# Nanobody substitutions at a signal peptidase I interface

The target was signal peptidase I from Bacillales, possibly a single domain of it.

Target sequence: MLIDIHTFTLLKKAINRDGWLELPASGNSMFPYIQKGNLCRFVPCKPSSLKKGDVILYYSQTGQLIAHRFVGLKTEKNQSLFLLKGDTNLGFDQPIEEHWILGKLETVQKKQFTITADQFIVRIWGKLILSFPILSGILRNYLNRKLKLHFN

Starting nanobody, numbered sequentially rather than by an antibody scheme: QVQLVESGGGVVQPGRSLRLSCAASGFTAVPPEMGWYRQAPGKQRELVASIGVLDGTLNYADSVKGRFTISRDNSKNTMYLQMNSLKPEDTAVYYCAKLIFRIEGPPKWYWGQGTQVTVSS

This is the structural model for those sequences.
């Protein structure tokens, strides 16, 4: 079951109307910062105000809502596209147009505590994971081994 | 972690009314769709009423149109089902449900434990 474009439009209206949107995480592409079951709070953002390392909620070409780190702008045919990356991914996402962005991560609610995206340690992690791709590979390998153990 | 709790069920005579409530615990996300389902003994679970929270669209099963009203209170994150002119055919376990969109995954329905409604003369 995928999210269609009509639903995406309604979600975009809702976050702008309410000032926030909360979604539980299901994947592991932002592990360990965002883990399965964490509740993530997003706020509207001006795409021009995004800084490298900000986590952005967007609607993907596959009809999923994805939350990945903003890396920078890429210019193609006189249009600025947004380059994004998951923390555990070895490569970048397909660059996206501004229209597909829903908002920016504000908080991650864990079982016992809440992490605010602008905390110093959180911002340091964002810089490290983007600066050293080997860290993404280490995390991906760890997750792959963990998944294999759970299947057997 | 997300839990839905129904309340307001009971035993009533035909023609009377009941009001069901559904409260959420675990987090305060506003679901894009929420509703009430019921399951009578020996039958499949069926939709009773739903709200498209994003656009306000209301849907009712034909068997309850004009008698039941679904509503929500955003300030309390609570959904209601007002059931008027109850009939013995309305006897069932009533479940609240919320559709939750997820990051990097398909939307998921979360269900409550259910509350019994019995309409008998």
């Amino acid at each position: 079951m995928l999210i269609d474009i009509h639903t995406f439009t309604l979600l975009k209206k809702a976050i702008n109307r309410d000032g926030w949107l909360e979604l539980p995480a299901s994947g592991n592409s932002m592990f360990p910062y965002i883990q399965k079951g964490n509740l993530c709070r997003f706020v509207p953002c001006k795409p021009s105000s995004l800084k490298k390392g900000d986590v952005i909620l967007y609607y993907s070409q596959t009809g999923q809502l994805i939350a990945h780190r903003f890396v920078g702008l890429k210019t193609e045919k006189n249009q600025s596209l947004f380059l994004l990356k998951g923390d555990t991914n070895l490569g970048f996402d397909q660059p996206i147009e501004e229209h597909w962005i829903l908002g920016k991560l504000e908080t991650v609610q864990k079982k016992q505590f809440t992490i605010t995206a602008d905390q110093f340690i959180v911002r340091i992690w964002g810089k490290l994971i983007l600066s050293f791709p080997i860290l993404s590979g280490i995390l991906r390998n760890y997750l792959n081994r963990k998944l294999k153990l759970h299947f057997n | 972690q997300v839990q839905l709790v129904e309340s307001g069920g009971g035993v009533v005579q035909p023609g009377r009314s009941l009001r069901l409530s559904c409260a959420a615990s675990g987090f305060t996300a506003v679901p894009p769709e929420m509703g009430w389902y019921r399951q009578a003994p020996g039958k499949q679970r069926e939709l009773v009423a739903s709200i498209g929270v994003l656009d306000g669209t209301l849907n009712y099963a034909d068997s309850v149109k004009g008698r039941f009203t679904i509503s929500r209170d955003n300030s309390k994150n609570t959904m209601y089902l007002q059931m008027n002119s109850l009939k013995p055919e309305d006897t069932a376990v009533y479940y609240c449900a919320k559709l939750i969109f997820r990051i990097e995954g398909p939307p998921k329905w979360y269900w409550g434990q259910g509350t019994q409604v019995t309409v008998s003369s």

All structures were modelled and all effects on binding were predicted from those models, not measured.

## CDR3 and CDR2 against the target

The first mutant combined Glu104→Thr and Pro107→Ile in CDR3 and was predicted to destabilize the complex severely. Glu104 had rested against target Gly27 and Ile66, hydrogen-bonded to target Ser29 and paired its backbone with target Leu65, while Pro107 lay against target Met1. The mutant could not be placed reliably, so no new contacts could explain the loss. The starting nanobody remained the working design.

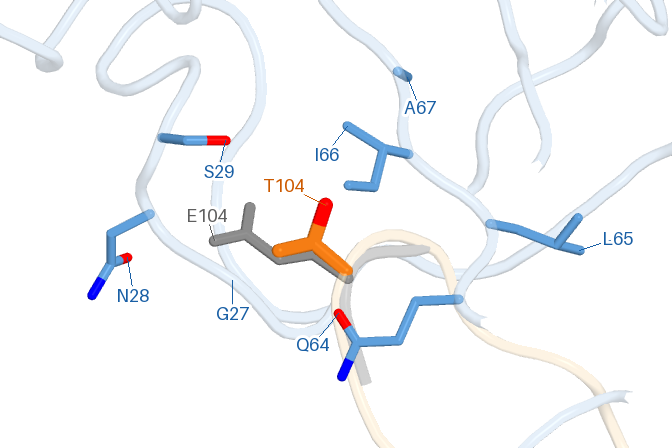
Glu104→Thr, with the old side chain gray, the new one orange and target residues, including Ser29, Leu65 and Ile66, blue. In every panel, a dashed line is a polar contact in that particular model; some don't hold up in repeat predictions, and the text doesn't count them.

Val30→Leu, Leu54→Thr and Gly105→Glu together were predicted to destabilize the complex. In CDR2, Leu54 had covered Leu10 and Leu11 on a target helix, whereas the smaller, more polar threonine only grazed Leu10. Leu30 hardly reached that helix, Glu105 settled against target Ser26, and Glu104 lost target Ile66. Reduced hydrophobic contact was a plausible cause, though not an isolated one.

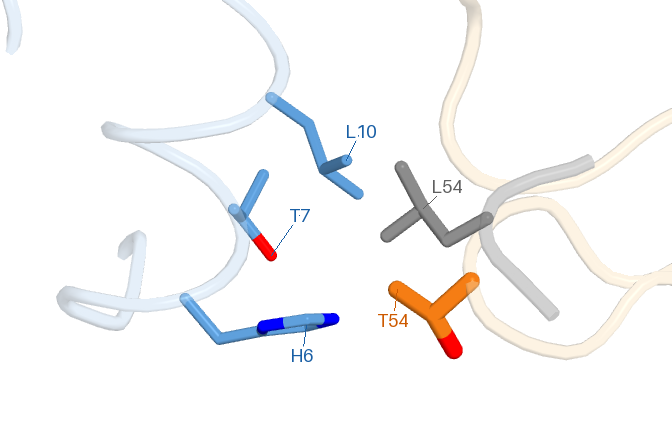
Leu54→Thr near target His6, Thr7 and Leu10, with the old binder overlaid on the new pose.

Pairing Leu54→Asn with Pro107→Ile also gave a less stable predicted complex. Asn54 left the target leucines and only brushed target Asp18, and binder Thr28 lost its hydrogen bond to target Glu22. Ile107 kept target Met1 and added Ile3, so suspicion again fell on a polar residue at position 54.

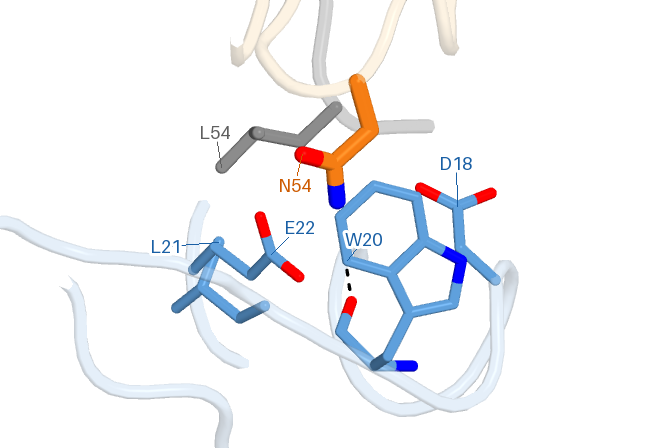
Leu54→Asn with target Asp18, Trp20, Leu21 and Glu22, the old binder superimposed on the new pose.

Gly26→Leu, Leu54→Trp and Gly105→Asn left predicted stability about the same and were not kept. Trp54 traded the leucines for Thr7 on the same target helix, Leu26 lay against target Glu22, Pro24 and Leu39, and Asn105 hydrogen-bonded to target Ser26. The binder's N-terminus and Phe27 gained contacts too, while Thr28 lost its bond. Gains and losses may have cancelled.

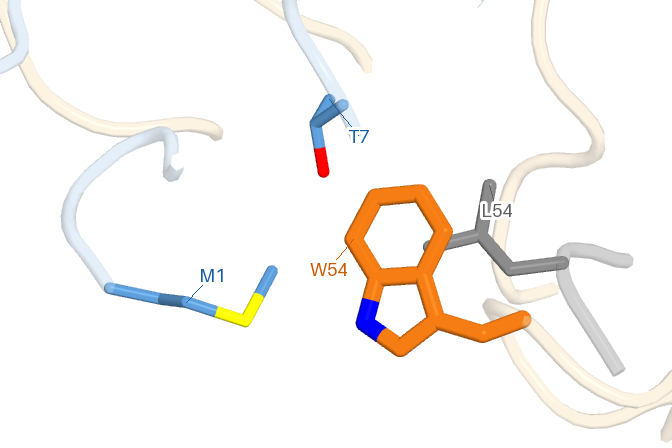
Leu54→Trp beside target Met1 and Thr7, with the old binder laid over the new pose.

## The target loop around Ser26

With Val30→Ile and Arg102→Leu, the complex was predicted to be about as stable as before. Ile30, like the valine, made no lasting contact. Leu102 kept the arginine's contact with target Ser26 and added Pro24, while binder Pro107 came away from target Met1. A positive charge at 102 thus seemed dispensable.

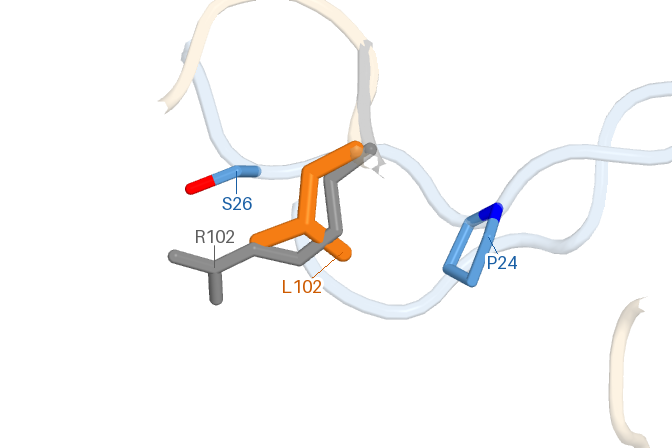
Arg102→Leu next to target Pro24 and Ser26.

Gly105→Glu with Pro107→Arg was predicted to destabilize the complex strongly. Gly105 had skimmed target Ser26 and Gln64, and Pro107 had leaned on target Met1, but the mutant gave no trustworthy binding geometry for comparison. Glycine permits unusual backbone angles and proline restricts the backbone, so replacing both may have changed the shape of CDR3.

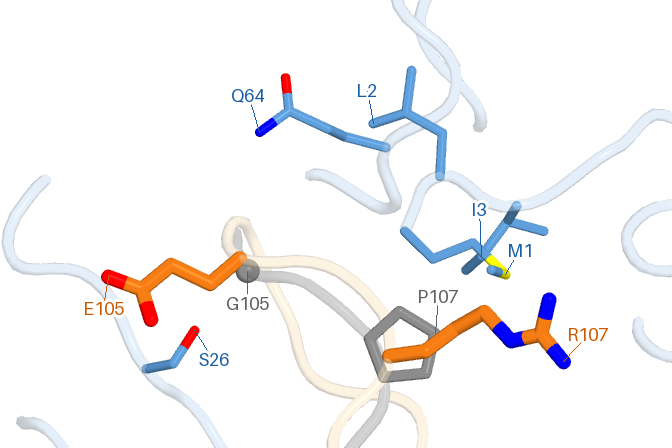
Pro107→Arg and Gly105→Glu with target Met1, Leu2, Ile3, Ser26 and Gln64.

The mutant carrying Asp55→Arg and Arg102→His had no clear predicted effect. His102 lay against target Pro24 and Ser26 and hydrogen-bonded to the serine. Arg55 gave up the aspartate's contact with target Leu10 for a glancing one with His6, and the binder's Thr28 bond disappeared, perhaps offsetting any gain.

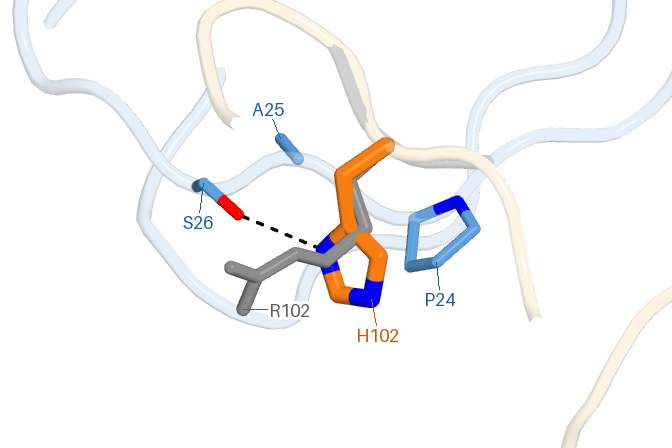
Arg102→His alongside target Pro24, Ala25 and Ser26.

Ala29→Val and Glu104→Asp were predicted neither to stabilize nor to destabilize the complex. The shorter Asp104 no longer rested on target Gly27 and Ile66 but stayed bonded to Ser29 and Leu65, and the backbone of binder residues 103 to 105 gained hydrogen bonds to target Ser26. Against that, Val29 met target Glu22 more loosely than alanine had, Thr28 lost its bond, and Ile103 lost its packing against target Pro24.

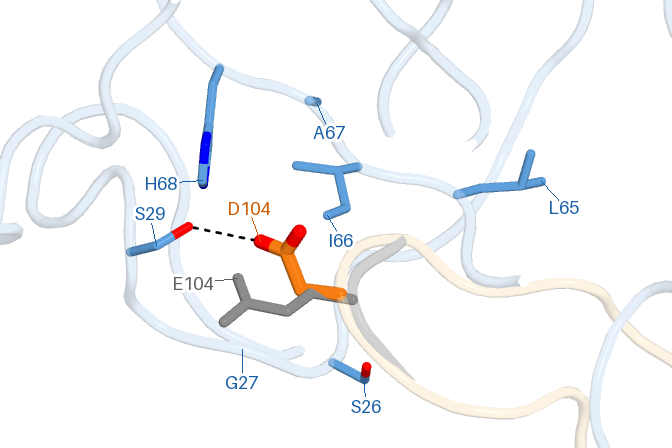
Glu104→Asp among target Ser26, Gly27, Ser29, Leu65 and Ile66.

Val30→Ile, Arg102→Gln and Glu104→Gly likewise made little difference to predicted stability. Gly104 lost the bonds to target Ser29 but kept the backbone pairing with Leu65, suggesting that the main chain mattered more here than the acid. The CDR3 backbone gained bonds to target Ser26, and Phe101 reached target Leu65. Gln102 stayed against that serine, Ile30 made only faint contacts, and Thr28 again lost its bond. The working design was still the original.

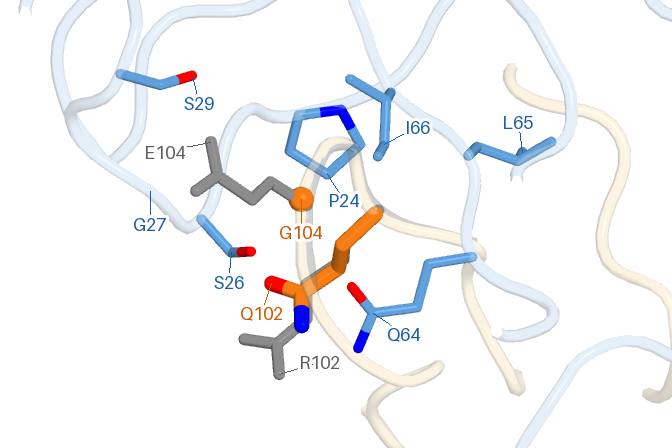
Glu104→Gly and Arg102→Gln with target Pro24, Ser26, Ser29 and Leu65.

## The target's N-terminal region and Glu22 strand

Thr28→Glu, Phe101→Asn and Arg102→Ile were predicted to destabilize the complex. The Phe101 ring had spanned target Ile3, Thr7 and Leu11, of which asparagine retained only Ile3. Glu28 replaced a hydrogen bond to target Glu22 with a like charge nearby. Either could explain the decline, which came despite Ile102 adding target Pro24 and the CDR3 prolines gaining contacts at the target's N-terminus.

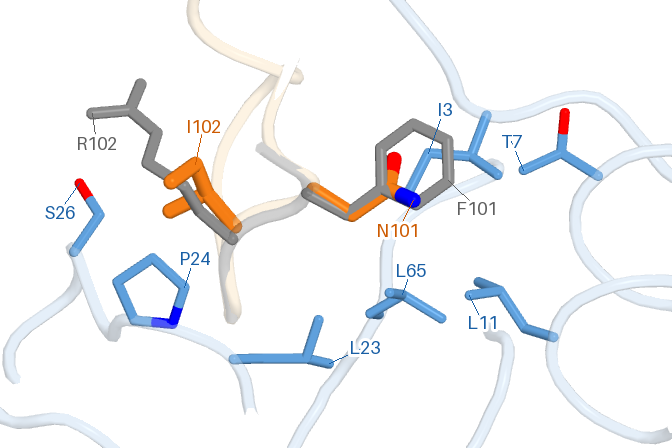
Phe101→Asn and Arg102→Ile with target Ile3, Thr7, Leu11, Pro24 and Ser26.

For Phe101→Tyr with Glu104→Asp, predicted stability was essentially unchanged. Tyr101 preserved the ring's contacts with target Ile3, Thr7 and Leu11, consistent with that largely nonpolar patch suiting an aromatic group. Asp104 again held target Ser29 and Leu65, with backbone bonds to target Ser26 gained and the binder's Thr28 bond lost.

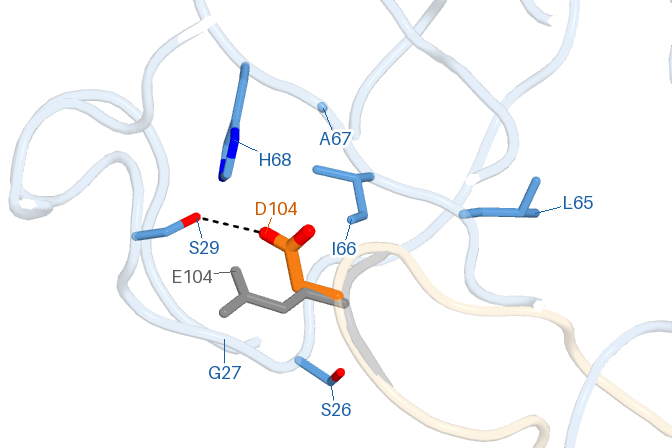
Glu104→Asp near target Ser26, Ser29, Leu65 and His68.

Combining Ala29→Val, Arg102→Asn and Pro107→Arg lowered the predicted stability of the complex. Asn102 and Arg107 kept their predecessors' target partners, Ser26 and Met1. Val29 and Thr28 loosened from target Glu22 and Glu104 left target Ile66, but neutral mutants had shown similar losses, so the contacts did not account for this result.

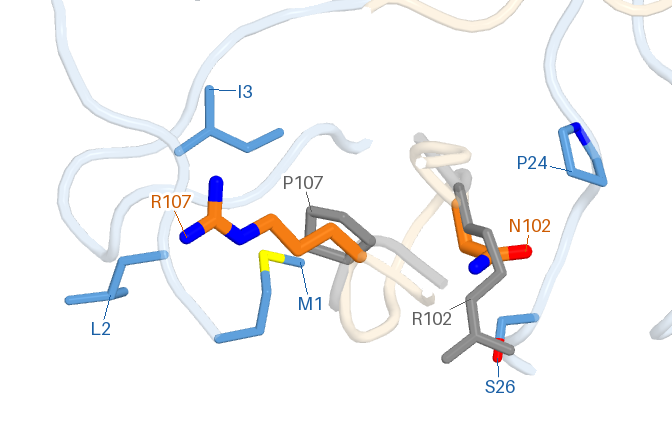
Arg102→Asn and Pro107→Arg beside target Met1, Ile3, Pro24 and Ser26.

In CDR1, Phe27→Tyr, Thr28→Arg and Ala29→Ile were predicted to be roughly neutral. Tyr27 kept target Leu39 and added Pro24, and Ile29 moved from target Glu22 onto the same nonpolar pair. Arg28 lost the threonine's hydrogen bond and only grazed target Trp20 and Glu22, despite a charge complementary to the glutamate. None of these substitutions was carried forward.

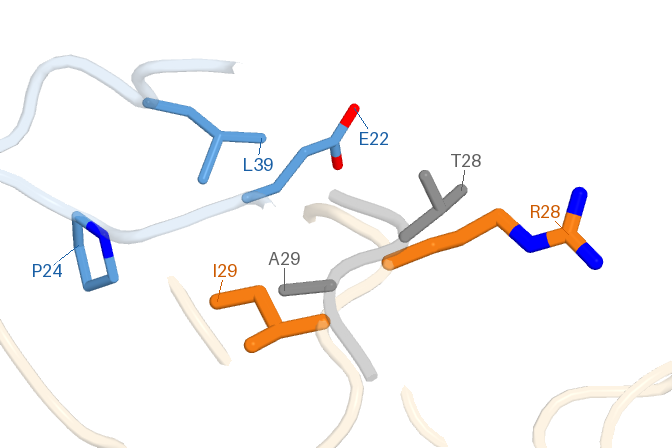
Ala29→Ile and Thr28→Arg facing target Glu22, Pro24 and Leu39.

## CDR1 and CDR3 along the target strands

Pro32→Leu, Gly52→Arg and Glu104→Gly were predicted to stabilize the complex, and this mutant became the working design. Leu32 and Arg52, at positions previously without stable contacts, lightly touched target Thr7, with Leu32 also brushing Met1. Gly104 again shed the glutamate's side-chain contacts but stayed paired with target Leu65, as Phe101 reached that leucine and the CDR3 backbone gained bonds to target Ser26. Unlike in the earlier, neutral Gly104 mutant, Thr28 kept its bond. No single substitution could be credited.

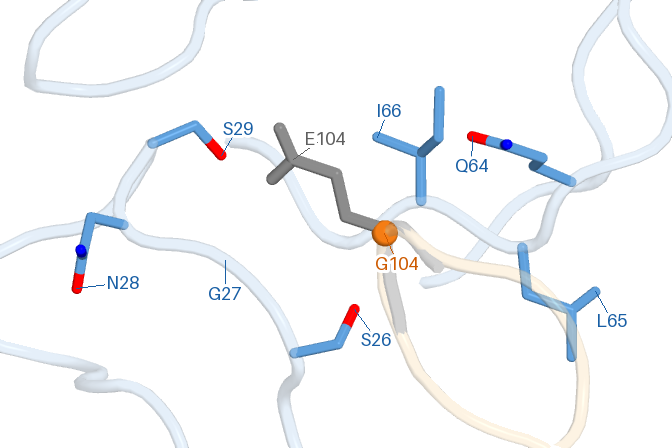
Glu104→Gly amid target Ser26, Gly27, Ser29, Leu65 and Ile66.

Adding Val30→Ile and Pro31→Ala was predicted to stabilize the complex further, and both joined the working design. Val30 had only skimmed target Asp18 and Leu21, whereas Ile30 nestled against target Leu21 and Leu23 and paired its backbone with target Glu22. Position 31 made no steady contact before or after. Since Ile30 had not engaged this way in earlier mutants, removing the neighbouring prolines may have freed CDR1 to lie along the strand.

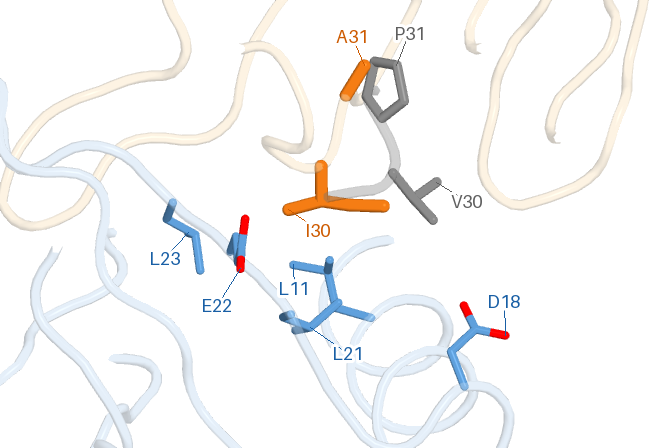
Val30→Ile and Pro31→Ala with target Asp18, Leu21, Glu22 and Leu23.

Arg102→Gly with Gly104→Lys brought a large predicted destabilization and was discarded. Gly102 scarcely reached target Ser26, where the arginine had rested. Lys104 stayed paired with target Leu65, but it and Gly105 lost their backbone bonds to that serine. Phe101 also left target Leu65, and Pro107 left target Ile3. Extra flexibility at 102, a long cationic side chain at 104, or both may have unseated the loop.

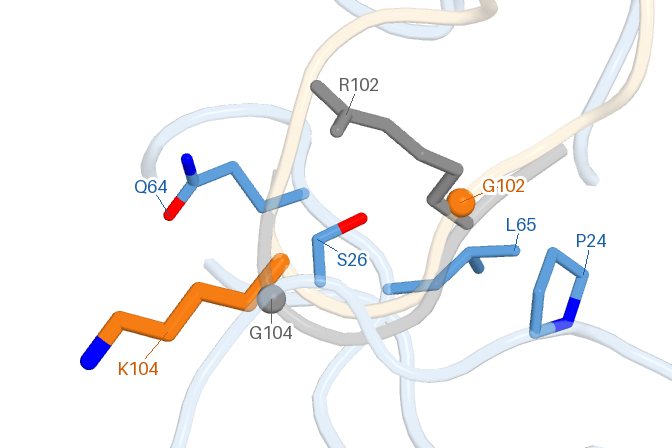
Gly104→Lys and Arg102→Gly near target Pro24, Ser26, Gln64 and Leu65.

## The interface as a whole

The best design carried Val30→Ile, Pro31→Ala, Pro32→Leu, Gly52→Arg and Glu104→Gly. Its complex was predicted to be far more stable than the starting one, with a confidently modelled interface.

Final sequence: QVQLVESGGGVVQPGRSLRLSCAASGFTAIALEMGWYRQAPGKQRELVASIRVLDGTLNYADSVKGRFTISRDNSKNTMYLQMNSLKPEDTAVYYCAKLIFRIGGPPKWYWGQGTQVTVSS

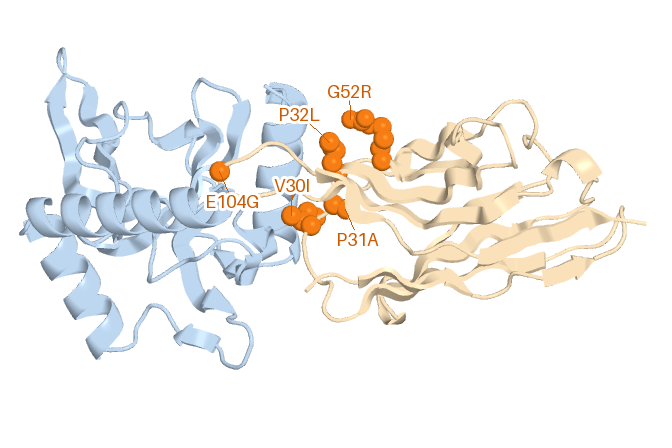
The whole final complex, with the target pale blue, the binder pale orange and side chains that differ from the start as orange spheres.

The predictions favored hydrophobic side chains supported by backbone hydrogen bonds. Binder Ile103, never varied, sat among target Leu23, Pro24, Ala25, Cys40, Phe42, Ile66 and Ala67. Around it, the models favored an aromatic residue at binder position 101, a large nonpolar one at 54 against the helix, and isoleucine at 30 along the strand, in a CDR1 without prolines at 31 and 32. Glycines at 104 and 105 suited backbone bonding to target Ser26, while position 102 tolerated arginine, leucine, histidine or glutamine.

The predictions disfavored mutants with small polar residues at binder position 54 or 101, glycine at 102, threonine or lysine at 104, glutamate at 105, or a replacement for Pro107. Each came with other substitutions, so these are choices to be wary of rather than individually established causes.